Scientist: A tryptophan sits among tyrosines on the strands of this site, which belongs to an ImmA/IrrE family metallo-endopeptidase from Bacillales.

The target, possibly a single domain, is MHYTHLEDYVQQFYNRLGIMDPILLNLEEIAFRMGLKVYYWPDKSQALFINGRHYIFLNENQSPQQQWQDFCHELSLVLLHTGDQFHMYPLFHVHQEYKANNFMYHACVPTFMLEALSIHNHTAQTIMQVMQIFNVEYDFAYRRLTQYNNNHIMQRLHNMSFLNMR

The starting nanobody is EVQLVESGGGLVQPGGSLRLSCAASGYTEDWLGIGWYRQAPGKGREFVAAILIDDEISYADSVKGRFTISRDNSKNTVYLQMNSLRAEDTAVYYCAAPGEGEPKRKYWGQGTQVTVSS

The two are predicted to dock like this:
Amino acid sequence: MHYTHLEDYVQQFYNRLGIMDPILLNLEEIAFRMGLKVYYWPDKSQALFINGRHYIFLNENQSPQQQWQDFCHELSLVLLHTGDQFHMYPLFHVHQEYKANNFMYHACVPTFMLEALSIHNHTAQTIMQVMQIFNVEYDFAYRRLTQYNNNHIMQRLHNMSFLNMR
Amino acid sequence: EVQLVESGGGLVQPGGSLRLSCAASGYTEDWLGIGWYRQAPGKGREFVAAILIDDEISYADSVKGRFTISRDNSKNTVYLQMNSLRAEDTAVYYCAAPGEGEPKRKYWGQGTQVTVSS
């Protein structure tokens, strides 16, 4: 299966951190492995760069699912600001027209983890499964699975055409 | 260990002013910020104002334009200037700081009483 640049980047990012299983996929584990400081405060979630360190502040009044989604949204800004990854530069250059939201969806629910779990559709059962495994809200899981299926339907049609040519 | 000490509370008439101080000590890492919260009798604790390490400031809608938060970096002290005080501002005022190594844990001061009464 061909991955998009973002899907490849997210897989490589989590591989570098040693996060290959959804059990390890949470903001506390990512922050620990990155040496990234995460704090909670009563207003909008944001990323800060102060005195050579990166901070993510999360809105303390949001649900754990919203805080996790916000963390991944702000993480995109931290990764961009580090400036140390050639793979990041082409990705963010190509995705300047995309909002940090696209990174957030892929970082919360990575394609390679969906593949490992054999999750391929967006039925009500599958949406509930994604919510539980990846700790995300219903609308978030629905949009991510729809995105996943749309991105990969062309690859499945191509593979079927190749098999028909045998 | 992080310790927070509030001061400056007292009794004041409506329309009056008070200045609260929060002295923070025991930080072993970067100073991250201080928030002010208040708790009136029979109510839950509510957010008032916060200032972060980069001087970003947030206010609750109920105090905007009347309260001003500021800090003195050299002394790790945060101030809450409270002007145009109203009876509904009567509460115990607490300062809070983020917990080191445990992002959801806050350190709280003992509180200082502010009473607005004619």
């Amino acid at each position: 299966m061909h991955y998009t640049h973002l899907e490849d980047y997210v897989q490589q990012f989590y591989n570098r951190l040693g996060i290959m299983d959804p059990i390890l996929l949470n903001l506390e584990e990512i922050a620990f492995r990155m040496g990234l400081k995460v704090y909670y405060w009563p207003d909008k979630s944001q990323a800060l760069f102060i005195n050579g360190r990166h901070y993510i502040f999360l809105n303390e009044n949001q649900s754990p699912q919203q805080q996790w989604q916000d963390f991944c949204h702000e993480l995109s800004l931290v990764l961009l600001h580090t400036g140390d990854q050639f793979h990041m530069y082409p990705l963010f250059h190509v995705h300047q027209e995309y909002k940090a939201n696209n990174f957030m969806y892929h970082a919360c629910v990575p394609t390679f983890m969906l593949e490992a779990l054999s999750i391929h559709n967006h039925t009500a059962q599958t949406i509930m499964q994604v919510m539980q495994i990846f700790n995300v809200e219903y609308d978030f899981a629905y949009r991510r699975l729809t995105q996943y299926n749309n991105n990969h339907i062309m690859q499945r049609l191509h593979n079927m055409s190749f098999l028909n040519m045998r | 260990e992080v310790q927070l000490v509030e001061s400056g509370g007292g009794l004041v008439q409506p329309g009056g002013s008070l200045r609260l101080s929060c002295a923070a000590s025991g930080y072993t890492e970067d100073w991250l910020g201080i928030g002010w919260y208040r708790q009136a009798p029979g109510k839950g604790r509510e957010f008032v104002a916060a200032i972060l390490i980069d001087d970003e400031i947030s206010y609750a809608d109920s105090v905007k334009g009347r309260f001003t938060i500021s800090r003195d970096n050299s002394k790790n002290t945060v101030y809450l200037q409270m002007n145009s005080l109203r009876a509904e501002d009567t509460a115990v005022y607490y300062c809070a700081a983020p917990g080191e190594g445990e992002p959801k844990r806050k350190y709280w001061g003992q509180g200082t009483q502010v009473t607005v009464s004619s």

Numbering is sequential along each chain. What evidence do we have?

Colleague: All structures and binding effects are computed, with no laboratory measurements behind them. Each candidate is compared with the parent sequence, the best design so far.

Scientist: What does D30S do in the binder's CDR1?

Colleague: It is predicted to leave binding about the same, so the parent stays. The aspartate hydrogen-bonds to target Y55, while serine finds no lasting partner. That bond appears dispensable in the starting design.

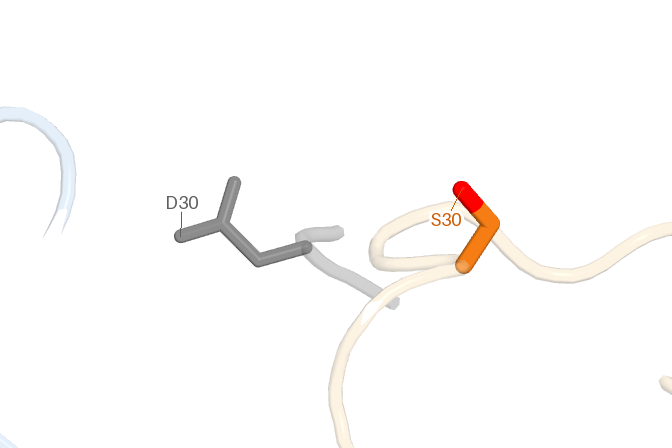
D30S, with the old binder overlaid on the new pose, shows the old side chain in gray and the new in orange, while target residues, blue in close-ups, are too distant to draw. Throughout, dashed lines are the polar contacts of just the one model drawn; some don't hold up in repeat predictions, and the text doesn't count them.

Scientist: And L32M in CDR1 with S58K in CDR2?

Colleague: Predicted binding hardly moves, and neither is kept. Methionine lies against target Y39 and Y55 as leucine does. Lysine replaces serine's hydrogen bond to target D43 with a salt bridge. The substitutions could each be neutral or could offset one another.

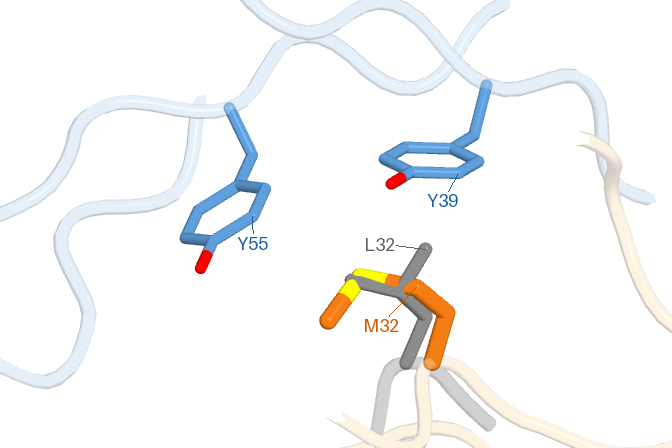
L32M is shown with target Y39 and Y55.

Scientist: What about I53Y in CDR2?

Colleague: This substitution is predicted to boost binding, and it enters the parent sequence. Both side chains rest on target I50, though the ring may cover it better. Elsewhere, binder D30 gains a salt bridge to target R53, binder P98 reaches target F57, and binder E100 meets target K37, while binder S58 loses packing against target D43. The benefit may come partly from this wider adjustment.

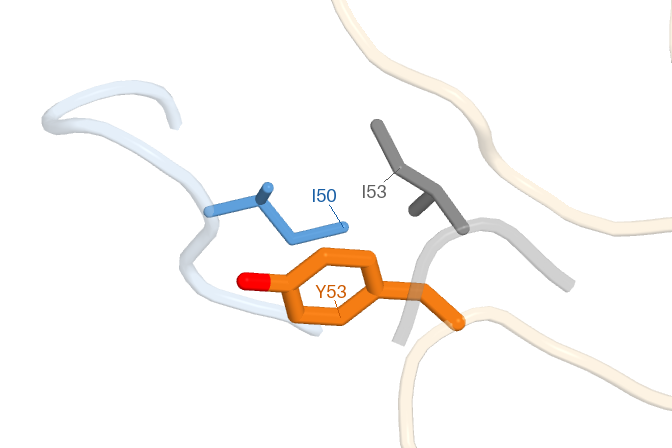
I53Y is shown beside target I50.

Scientist: How does P98I fare in CDR3?

Colleague: It is predicted to diminish binding sharply and is rejected. Proline nestles against target Y39, W41 and F57, whereas the isoleucine candidate has no reliable placement. Isoleucine is hydrophobic too, so proline's compact ring or its restraint on the backbone probably matters.

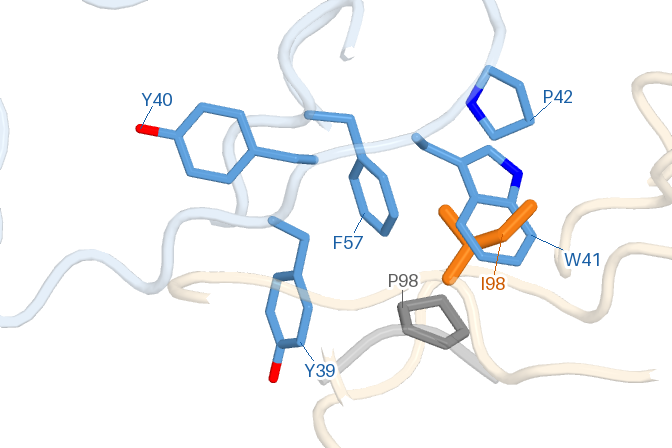
P98I is overlaid on the earlier pose, with target Y39, Y40, W41, P42 and F57.

Scientist: And G101N in the same loop?

Colleague: The prediction is diminished binding, so glycine stays. Its backbone hydrogen-bonds to the backbone of target V38, but asparagine holds no stable contact. Binder E56 also loses its links to target K44 and Q46. Glycine may permit a backbone shape that suits this strand.

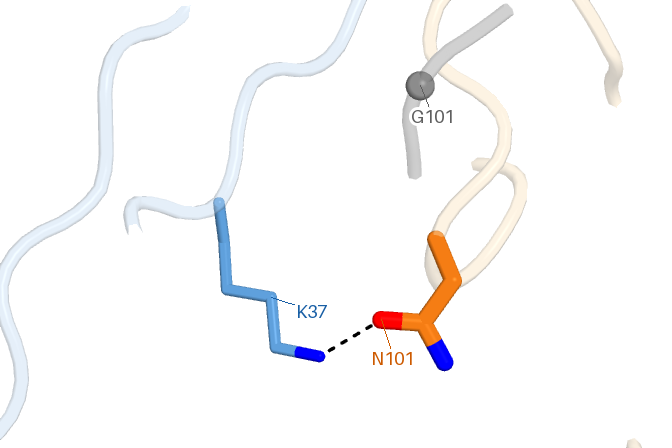
G101N is shown near target K37, with the old binder overlaid on the new pose.

Scientist: What happens with D30E plus A50E in CDR2?

Colleague: Together they are predicted to diminish binding greatly, and both are dropped. In the parent, binder D30 touches target I50, hydrogen-bonds to target N51 and Y55, and pairs with target R53. Binder A50 lies against target W41. The candidate yields no dependable pose. A longer acid might disturb the polar network, or a charge might fit poorly against the tryptophan, but neither substitution is isolated.

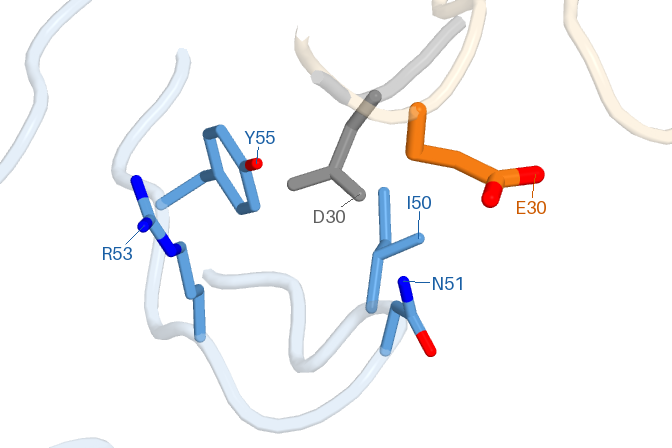
D30E is shown with target I50, N51, R53 and Y55.

Scientist: How about L52I in CDR2 with A97W in CDR3?

Colleague: Binding is expected to stay level, so the parent is retained. Isoleucine keeps leucine's contacts with target W41 and F57 and adds target L48. Alanine only grazes target W41, and the much larger tryptophan only grazes target Y39. Binder D30 meanwhile loses its contacts with target I50 and N51, so gains and losses may cancel.

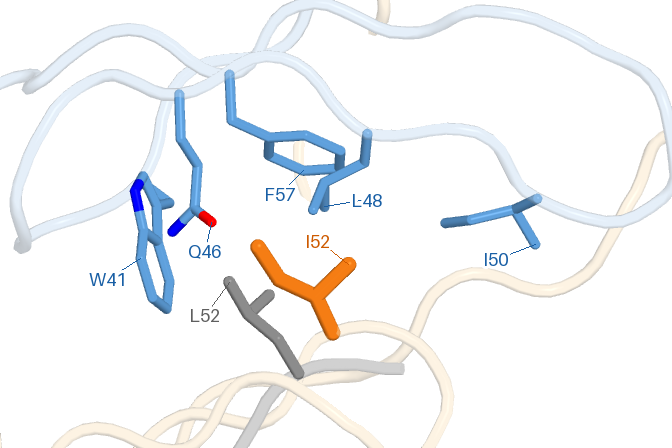
L52I is shown among target W41, Q46, L48, I50 and F57.

Scientist: What does L32M do alone?

Colleague: On this parent it is predicted to diminish binding, and leucine remains. Either residue touches target Y39, Y55 and F57, but with methionine, binder D30 loses its packing on target I50 and its hydrogen bond to target Y55. Branched leucine may support its neighbour better. The earlier neutral result involved a different parent and a second substitution, so the preference may depend on context.

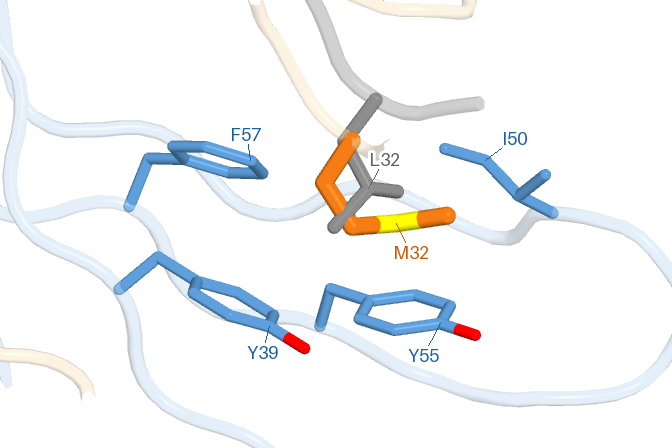
L32M is shown with target Y39, I50, Y55 and F57.

Scientist: And S58A?

Colleague: Predicted binding is severely diminished, so serine stays. It only brushes target P42 and D43 in this parent, yet the alanine candidate cannot be placed with confidence. Those light contacts do not explain so large an effect. Serine and lysine can each bond to target D43, so polarity may matter.

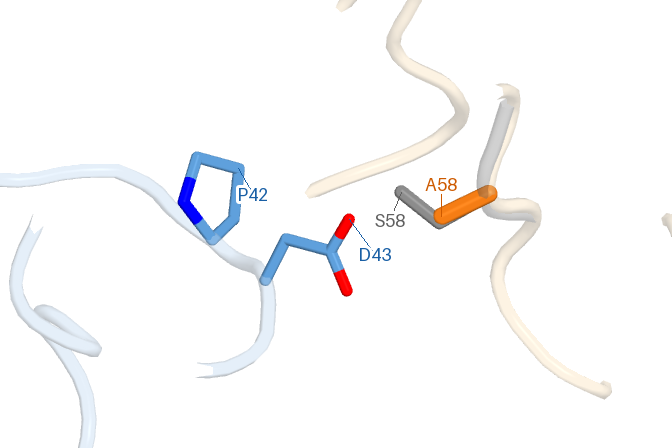
S58A is overlaid on the earlier pose beside target P42 and D43.

Scientist: What is the outcome for P98D?

Colleague: Aspartate is predicted to diminish binding drastically and is discarded. Proline's fit against target Y39, W41 and F57 gives way to an uncertain pose. Burying a charge among aromatic rings is generally costly, but the isoleucine result suggests that losing proline is itself a problem.

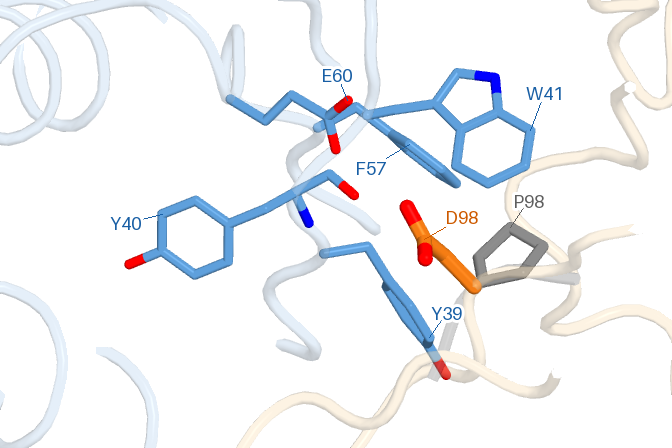
P98D is overlaid on the earlier pose, with target Y39, Y40, W41, F57 and E60.

Scientist: What about Y53F in the binder?

Colleague: Removing the hydroxyl is predicted to diminish binding, so tyrosine is retained. Phenylalanine still meets target I50, but binder D30 loses that same contact, and binder A50 shifts from target W41 to P42. No hydrogen bond to the target accounts for tyrosine's advantage over phenylalanine and isoleucine, so its effect may be indirect.

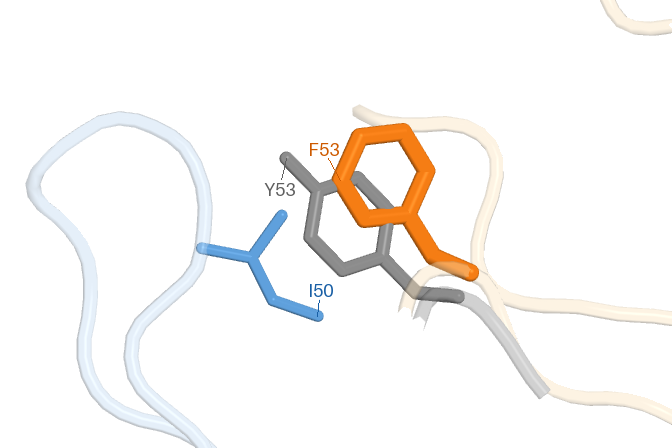
Y53F is shown beside target I50.

Scientist: And D54N with E56S, both in CDR2?

Colleague: The pair is predicted to boost binding, and both are carried forward. Aspartate only skims target Q46 and L48, whereas asparagine hydrogen-bonds to the first and packs against the second. Serine keeps glutamate's hydrogen bond to target Q46, giving up a salt bridge to target K44 but removing a negative charge near target D43. Binder S58 also settles against target W41 and D43. Neutral polar groups seem to suit this patch, though the credit cannot be divided.

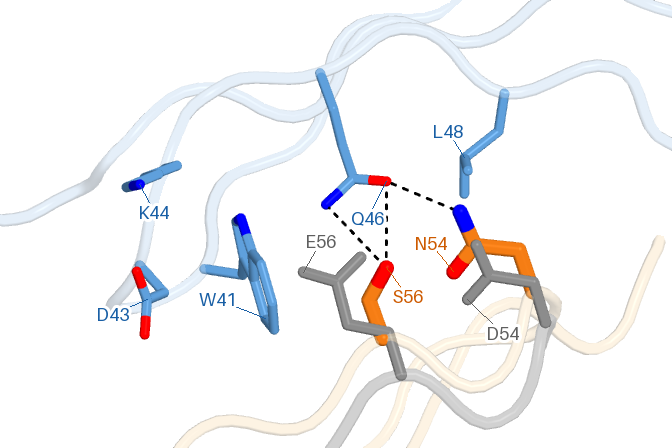
D54N and E56S are shown with target W41, D43, K44, Q46 and L48.

Scientist: How does K104G do in CDR3?

Colleague: A boost in binding is predicted, making this the parent sequence. Lysine makes only glancing contact with target Y40, and glycine has no persistent partner. However, binder G101 regains its backbone hydrogen bond to target V38. Added flexibility may help the loop lie along that strand.

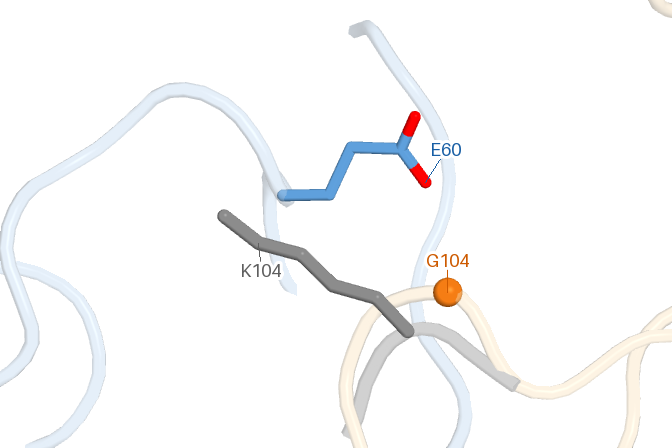
K104G is shown with target E60.

Scientist: What does P98I do on this parent?

Colleague: It is again predicted to diminish binding heavily, and proline stays. Here proline contacts target Y39 and F57, and isoleucine leaves no trustworthy pose. The preference persists despite the intervening substitutions.

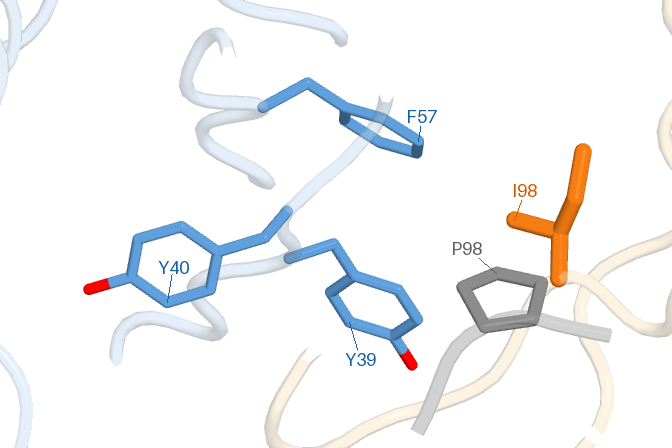
P98I is shown with target Y39, Y40 and F57.

Scientist: And I34M in CDR1 with I57T in CDR2?

Colleague: No real change in binding is predicted, and neither is adopted. Binder position 34 has no regular target contact with either residue, and position 57 stays at the fringe of target W41 and D43. Both seem peripheral.

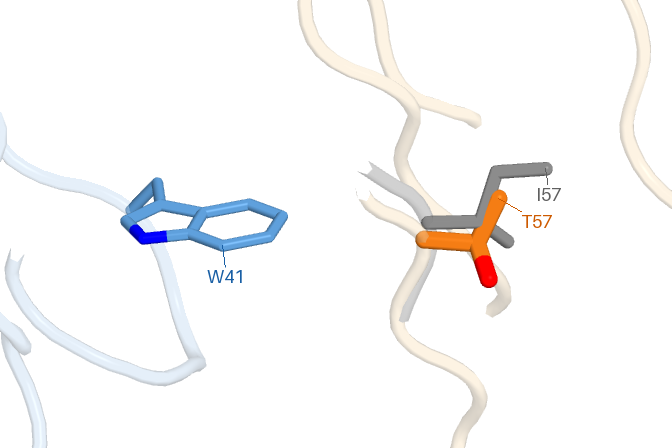
I57T is shown near target W41.

Scientist: Which design comes out best overall?

Colleague: The one carrying I53Y, D54N, E56S and K104G. It is predicted to bind far better than the start, with moderate confidence in its modelled interface.

Its sequence is EVQLVESGGGLVQPGGSLRLSCAASGYTEDWLGIGWYRQAPGKGREFVAAILYNDSISYADSVKGRFTISRDNSKNTVYLQMNSLRAEDTAVYYCAAPGEGEPGRKYWGQGTQVTVSS

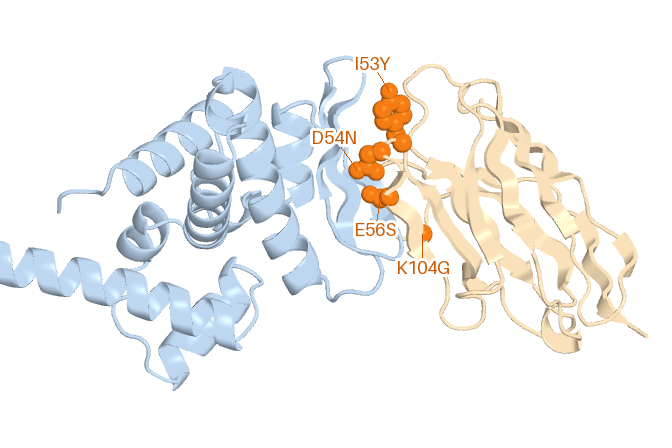
The whole final complex shows the target in pale blue and the binder in pale orange, with side chains that differ from the start as orange spheres.

Scientist: So what does this target want from a binder?

Colleague: The predictions favor compact hydrophobic side chains against target Y39, W41, Y55 and F57, supplied by binder L32, A50, L52 and especially P98, plus binder Y53 over target I50. Around target D43 and Q46, they favor neutral polar residues, namely binder N54, S56 and S58. Binder G101 and G104 appear to help CDR3 pair with the backbone of target V38.

Salt bridges complete the modelled interface, joining binder E29, D30 and K106 to target K37, R53 and E60, respectively. The predictions argue against replacing binder P98 or G101, removing the hydroxyl at binder position 53 or 58, using L32M alone, or combining D30E with A50E.